A minibinder against a beta-barrel domain from Hortaea werneckii

The surface covered by this binder consisted mostly of loops and adjoining strands, where an extended stretch of backbone offered hydrogen bonds amid aromatic and aliphatic side chains. It belongs to the Retrovirus-related Pol polyprotein from transposon TNT 1-94-like beta-barrel domain-containing protein of Hortaea werneckii. All structures and binding effects described here were computed, and none was measured.

Target sequence: MPSEMAEYWRDVRADRKRRQLEEAEAHDPSTRPCYDWYLHSGNVHFARDRSTFTSYVSLDATTLRSVAFDQTIGAAGIGHVELQVKISPQSNETRTLQLRDVFHIPTAPCNGLSDMEIGMEHNLTMSYGRPYWKMYSSGPEETPFCYGVTDRLFRLERADGLTGSRVRDDTSTLFGISTAVDQDVKIACRELYEAQSNGHRQSTSAGH

Starting binder, 74 residues: MKNENGGFKIKRSQIKKVLKKFKKILEKELIKNGINPEDITREEFKEKFKDYLAKMGFSKSPSDEELDKLIDEV

Two binder loops, one before the first helix and one after the second, hydrogen bonded to the target backbone from Leu174 to Ile177. Each mutant was made from the incumbent, the best design up to that point. Substituted residues are always the binder's, and the partners they touched are always the target's.

The first mutant changed Asp51 to Arg in the second helix, where the aspartate grazed the target's Arg130. In terms of predicted binding, this was neither a gain nor a loss, and the starting design stayed. The arginine found no lasting partner, so charge here probably mattered little.

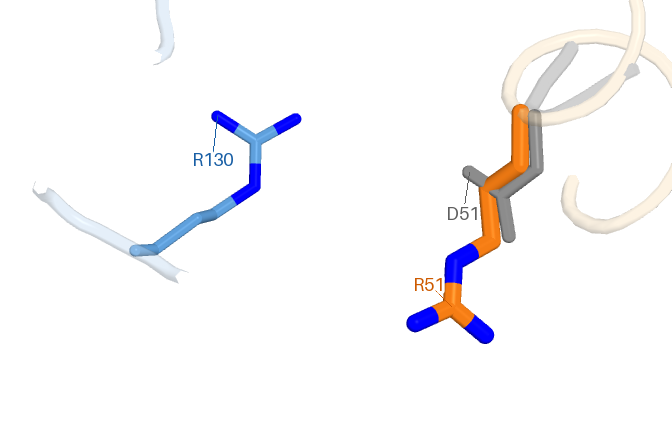
Asp51 to Arg beside target Arg130, with the old side chain in gray, the new one in orange and the target in blue. Each close-up shows one of several predicted models, with close polar atoms joined by dashes; the text follows the consensus of the predictions, so the two can differ.

Next came Asn3 to His with Ser59 to Leu, both in loops. Asn3 had no stable contact, whereas Ser59 lay against the target's Phe175 and hydrogen bonded to its backbone. The pair seemed to leave predicted affinity far lower, and the binder could no longer be placed reliably. Leucine may have crowded the backbone pairing, though its effect was not isolated.

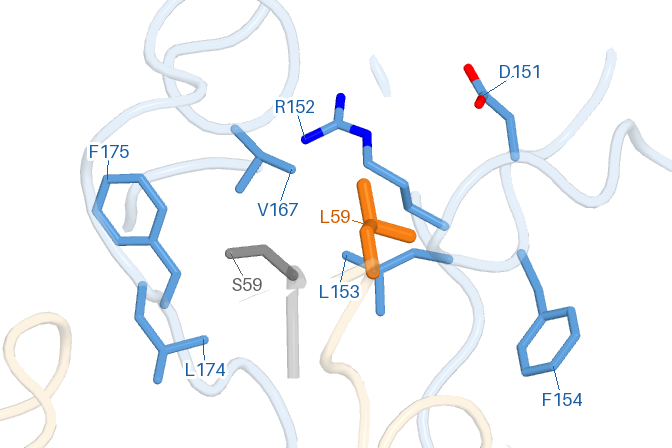
Ser59 to Leu, with the mutant laid onto the earlier pose, near target Leu153 and Phe175.

Phe8 to Leu altered a loop residue that hydrogen bonded to the backbone of Gly176 and sat in a target pocket formed by Phe46, Ile73, Ile105, Thr107, Ala108 and Pro109. Introducing it brought a decline in predicted binding. The binder shifted, Leu8 merely brushed Leu174, and the binder's Ile10 lost its backbone bond to that residue. The large ring apparently helped hold the loop in register.

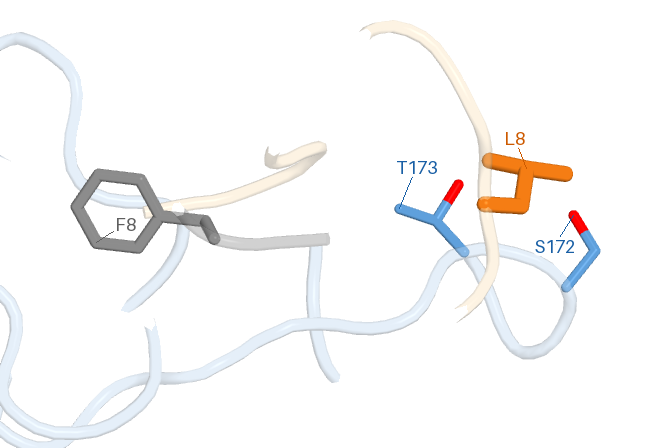
Phe8 to Leu, with the old binder laid onto the new pose, near target Ser172 and Thr173.

Another mutant combined Phe8 to Thr, Lys55 to Gly and Gly57 to Ala. Phe8 occupied the pocket, Lys55 in the second helix lay against Tyr128 and Phe154 with a backbone bond to Ser41, and Gly57 paired with the backbone of Ile177. By prediction, this mutant may well have bound far less tightly than the incumbent. No dependable pose emerged, plausibly because both loops lost support at once.

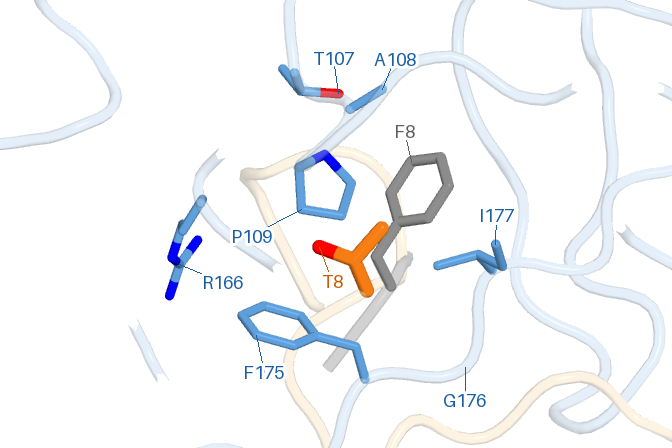
Phe8 to Thr, with target Thr107, Ala108, Pro109 and Gly176.

Lys60 to Asn replaced a loop residue that rested on Leu174 and hydrogen bonded to the backbone of Thr171 and Ser172. In terms of modelled binding, it was level with the incumbent and was not kept. Asparagine retained only the bond to Thr171, suggesting that the long, charged side chain was dispensable.

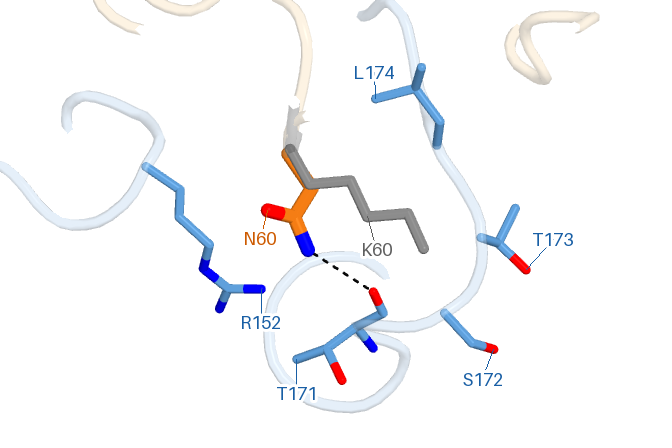
Lys60 to Asn beside target Thr171, Ser172 and Leu174.

Lys9 to Leu, Ile15 to Val and Ser59 to Ala came together. Lys9 lay on Thr173 and Phe175 near the like charge of Arg166, Ile15 reached Leu174 from the first helix, and Ser59 bonded to Phe175. It would seem that the set left computed affinity much lower. The binder's placement became uncertain, so no contacts could show which substitution was responsible.

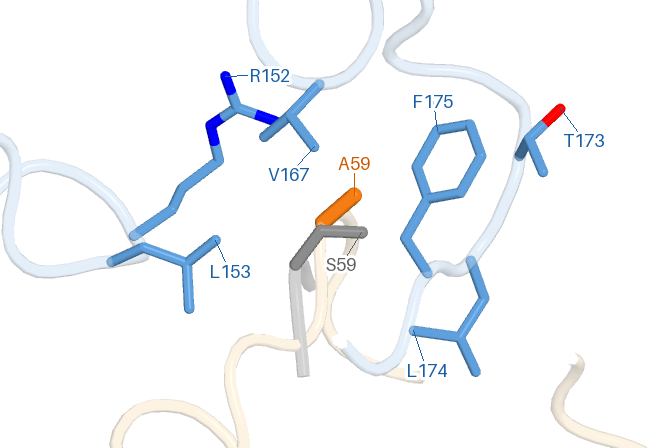
Ser59 to Ala, with the mutant laid onto the earlier pose, near target Leu153, Thr173 and Phe175.

Ala54 to Pro changed a second-helix residue that only skimmed Arg152, Leu153 and Phe154. Introducing it gave an improvement in predicted binding, and this mutant became the incumbent. The proline ring settled against Leu153 and Phe154, and the binder's Ser59 also reached Leu153. Proline often disrupts helices, but here the added nonpolar contact presumably outweighed any such cost.

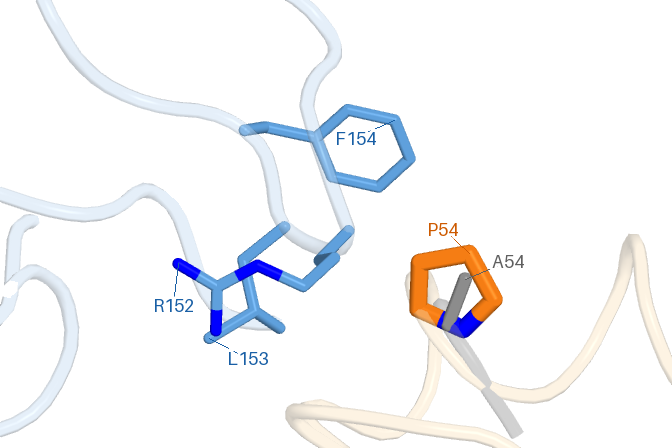
Ala54 to Pro beside target Arg152, Leu153 and Phe154.

On that background came Lys55 to Trp, Ser59 to Ile and Lys60 to Val. Lys55 had lain against Tyr128 and Phe154, Ser59 against Leu153 and Phe175, and Lys60 against Leu174. Taken as a whole, the mutant was expected to bind less tightly than the incumbent. In a shifted pose, Trp55 had no lasting partner, Ile59 moved to Ala68 and Phe69, and Val60 took over the backbone bond with Phe175. The loop had apparently slipped by a residue, perhaps to accommodate the branched side chains.

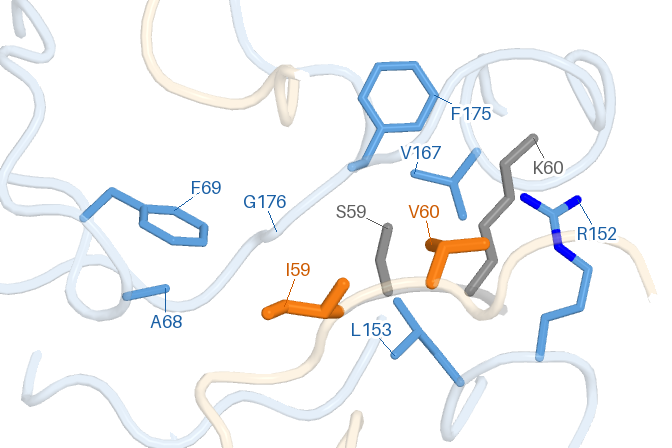
Ser59 to Ile and Lys60 to Val, with the old binder laid onto the new pose, near target Ala68, Phe69, Leu153 and Phe175.

Lys9 to Glu reversed the charge near the target's Arg166, at a residue that touched Thr173 and bonded through its backbone to Gln71. For predicted binding, this was neither a step forward nor a step back, and lysine stayed. Glutamate formed a salt bridge with Arg166 and added contact with Phe175. The cost of stripping water from the charges may have offset their attraction.

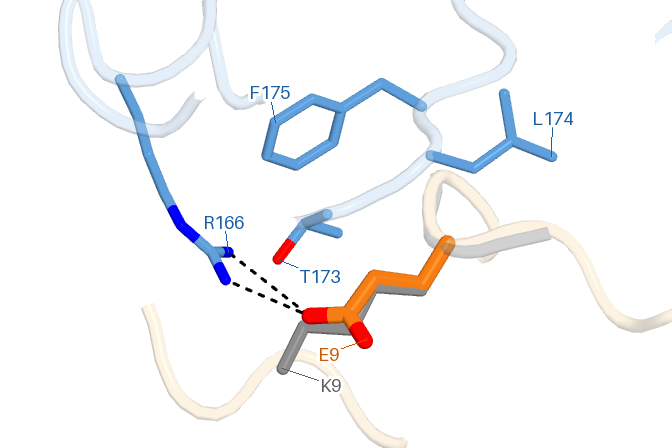
Lys9 to Glu beside target Arg166, Thr173 and Phe175.

The next mutant carried Ile10 to Leu, Ser59 to Ala and Lys60 to His. Ile10 nestled among Phe69, Leu174, Phe175 and Gly176, Ser59 bonded to the backbone of Thr173 and Phe175, and Lys60 to that of Ser172. These substitutions appeared to leave modelled affinity far lower. The pose shifted, and the binder lost the bond from Lys55 to Ser41 and the contact from Phe58 to Leu174. Yet Leu10 kept the old partners and Ala59 still paired with Phe175, so the contacts hardly explained so large a loss.

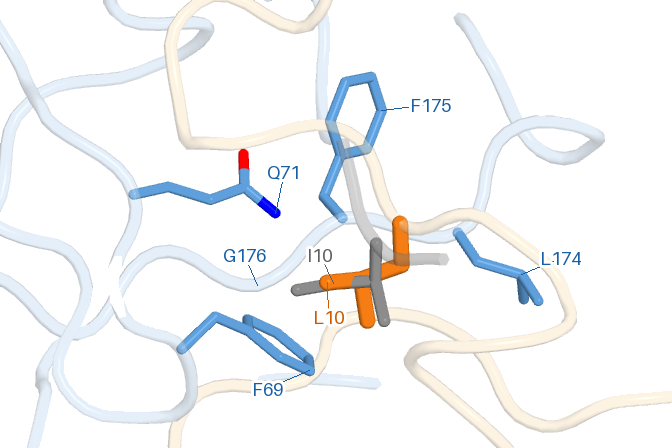
Ile10 to Leu among target Phe69, Leu174, Phe175 and Gly176.

Phe8 to Glu was combined with Val18 to Ala and Phe58 to Trp. Phe8 filled the pocket, Val18 grazed Ala68 from the first helix, and the loop residue Phe58 lay on Phe69 and Leu174. Introducing all three produced a steep decline in predicted binding. The binder moved, with Glu8 outside the pocket at Phe69 and Gln71, Trp58 on Ala68, and Ala18 out of steady contact. A charge is costly to bury, which probably contributed.

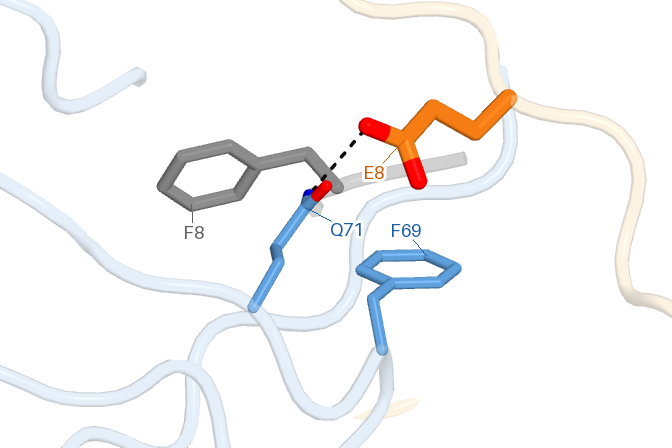
Phe8 to Glu, with the old binder laid onto the new pose, beside target Phe69 and Gln71.

Asn5 to Thr, Phe8 to Tyr and Lys9 to Tyr all fell in the first loop, where Asn5 brushed Thr72, Ile73 and Thr107, Phe8 held the pocket, and Lys9 touched Thr173 and Gln71. As modelled, this mutant may well have bound less tightly than the incumbent. Thr5 remained peripheral, Tyr8 stayed in the pocket and hydrogen bonded to Thr179, and Tyr9 lacked the backbone bond to Gln71. The new bond perhaps failed to repay burial of a hydroxyl, although the other substitutions could equally have been responsible.

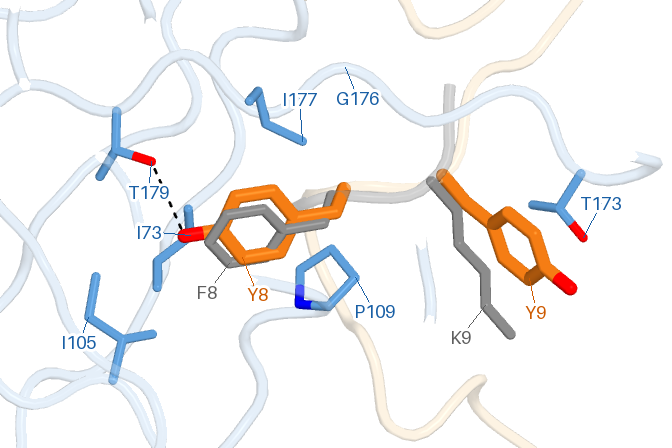
Phe8 to Tyr and Lys9 to Tyr, with target Ile73, Pro109, Thr173 and Thr179.

Ile15 to Leu and Phe58 to Ile changed residues that both leaned on the target's Leu174, with Phe58 also meeting Phe69. In terms of predicted binding, the pair was an improvement, and both were carried forward. Leu15 now only grazed Leu174, while Ile58 kept the same partners. A smaller hydrophobic residue may have fitted better at position 58, but the contacts did not account for the gain.

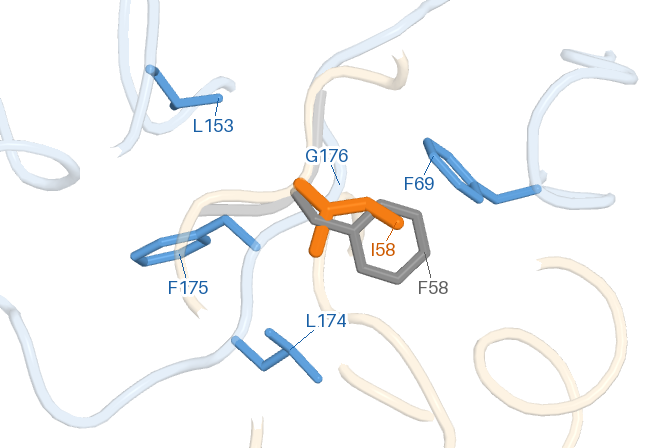
Phe58 to Ile beside target Phe69 and Leu174.

Then came Ile25 to Leu, Lys55 to Arg and Ile58 to Phe. Ile25, in the first helix, had no regular target partner, Lys55 lay on Tyr128 and Phe154, and Ile58 on Phe69 and Leu174. The combination seemed to leave computed affinity lower. Contacts at these positions were unchanged, but the binder's Pro54 lost touch with Leu153. This fitted a preference for isoleucine at position 58 without isolating it.

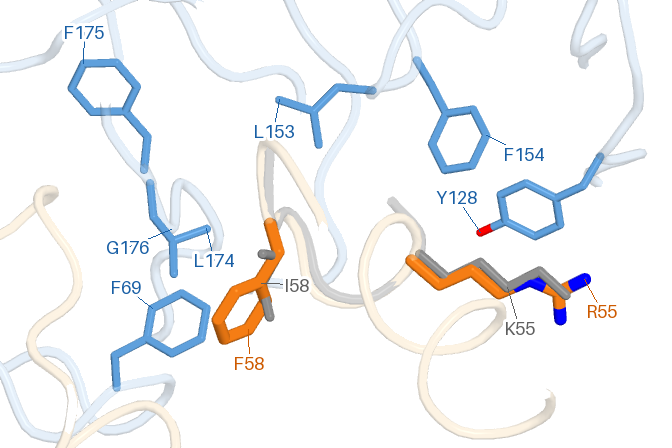
Ile58 to Phe and Lys55 to Arg, with target Phe69, Tyr128, Phe154 and Leu174.

Phe8 to Arg, Lys55 to Asp and Gly57 to Tyr replaced the ring in the pocket, the lysine against Tyr128 and Phe154, and the glycine paired with Ile177. With these came a sharp decline in predicted binding, and no trustworthy pose. A charge in the nonpolar pocket, a shortened side chain at 55 and bulk at 57 were all plausible causes.

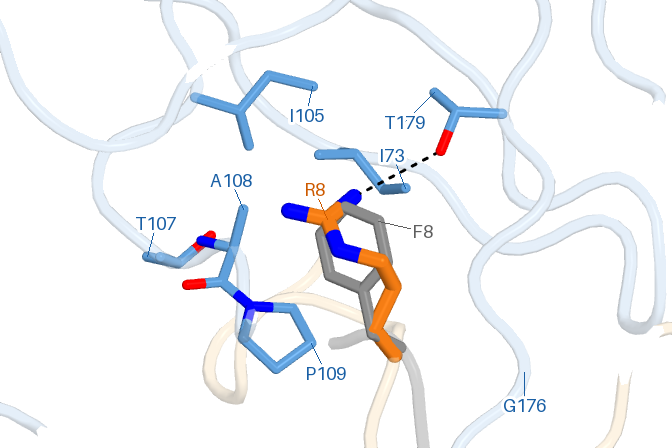
Phe8 to Arg, with target Ile73, Ile105, Pro109 and Gly176.

Asn3 to Phe, Lys9 to Ser and Pro54 to Ala followed. Asn3 skimmed Thr72, Lys9 touched Thr173 and Gln71, and Pro54 sat against Leu153 and Phe154. Taken together, they gave a mutant predicted to bind far less tightly than the incumbent, with no well-defined placement. Losing the proline probably contributed, but the starting design had docked with alanine there, so the other substitutions may have mattered too.

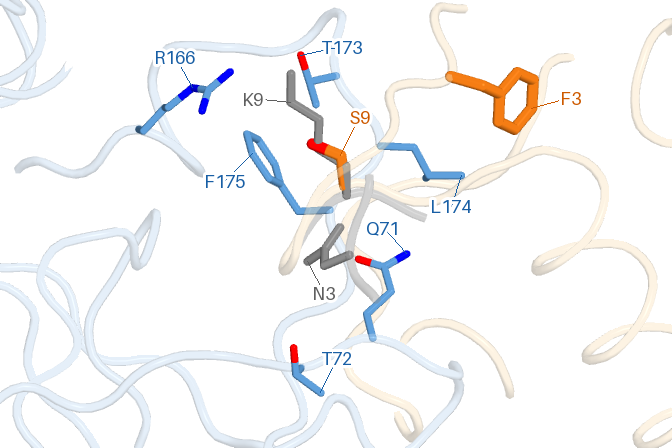
Lys9 to Ser and Asn3 to Phe, with target Gln71, Thr72, Arg166 and Thr173.

Ser59 to Ala, Lys60 to Ala and Ser61 to Asp changed consecutive loop residues. Ser59 touched Leu153 and bonded to the backbone of Thr173 and Phe175, Lys60 rested on Ser172 and Leu174, and Ser61 had no settled partner. In terms of modelled binding, this was an improvement, and the mutant became the incumbent. Ala59 kept the backbone bond to Phe175 and fitted against Arg152, Leu153 and Phe175, Ala60 made only glancing contacts, and Asp61 lay against Arg152. An acid beside that arginine may have helped, though no salt bridge was seen. Ala59 had also appeared in two much poorer mutants, so it could not simply be given the credit.

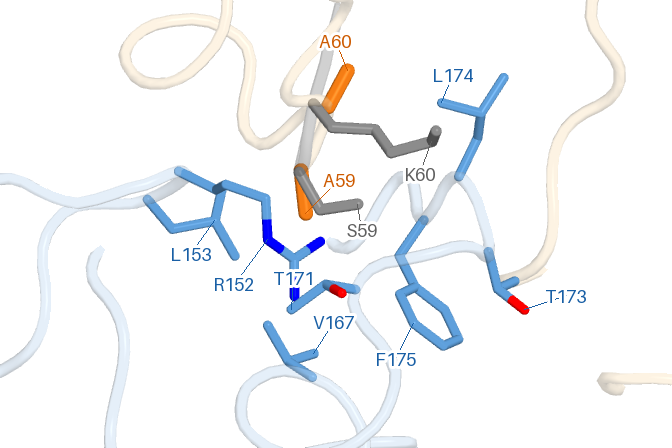
Ser59 to Ala and Lys60 to Ala, with target Arg152, Leu153, Leu174 and Phe175.

Gly6 to Thr, Phe8 to Leu and Gly57 to Ile involved both loops. Gly6 brushed Thr72, Ile73 and Thr107, Phe8 filled the pocket, and Gly57 paired with Ile177. It would seem that they left predicted affinity far lower. Thr6 grazed Thr107, and Leu8 stayed in the pocket without reaching Ile105, Thr107 or Ala108. Ile57 gained contact with His40 and Phe154, but the binder's Pro54, Lys55 and Met56 lost their respective contacts with Leu153, Phe154 and Ser178. An underfilled pocket and crowding beside the second helix were the likely reasons.

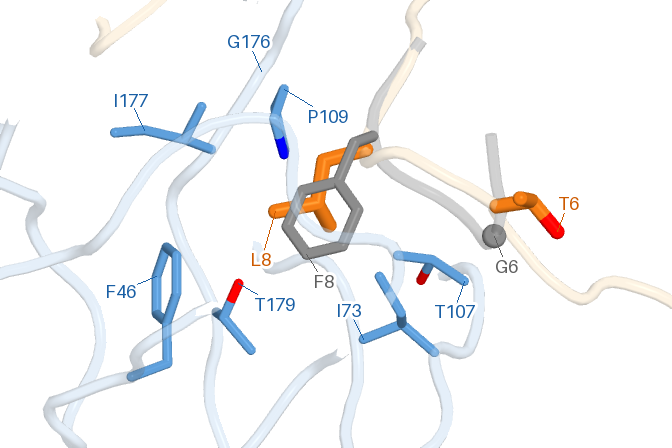
Phe8 to Leu and Gly6 to Thr, with target Phe46, Ile73, Thr107 and Pro109.

The best design overall therefore carried Ile15 to Leu, Ala54 to Pro, Phe58 to Ile, Ser59 to Ala, Lys60 to Ala and Ser61 to Asp. It was predicted to bind far better than the starting design, with a confidently modelled interface.

Final sequence: MKNENGGFKIKRSQLKKVLKKFKKILEKELIKNGINPEDITREEFKEKFKDYLPKMGIAADPSDEELDKLIDEV

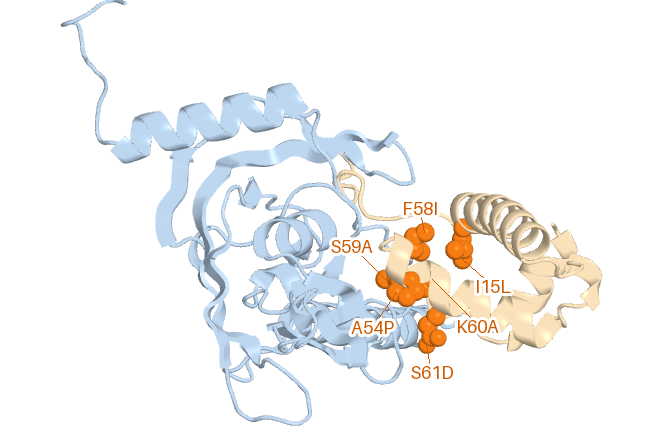
The whole final complex, with the target in pale blue, the binder in pale orange and the side chains that differ from the start as orange spheres.

The predictions favored a binder that paired its backbone with the target's Leu174 to Ile177, using positions 8 and 10 from one loop and 57 and 59 from the other. They favored phenylalanine at 8 to fill the nonpolar pocket, and proline at 54 against the target's Leu153 and Phe154, the two preferences supported by single substitutions. Evidence from combined substitutions pointed to isoleucine at 10 and 58 beside the target's Phe69, leucine at 15 near its Leu174, lysine at 55 along its Tyr128 and Phe154, glycine at 57, a small residue at 59, and aspartate at 61 near its Arg152.

Reversing the charge at binder position 9 or 51 made little predicted difference. The changes to avoid were those that recurred in poorer mutants: replacing Phe8, whether with a smaller, charged or more polar residue, giving up Lys55, and adding bulk at 57 or 59, where the binder's backbone ran close against the target's.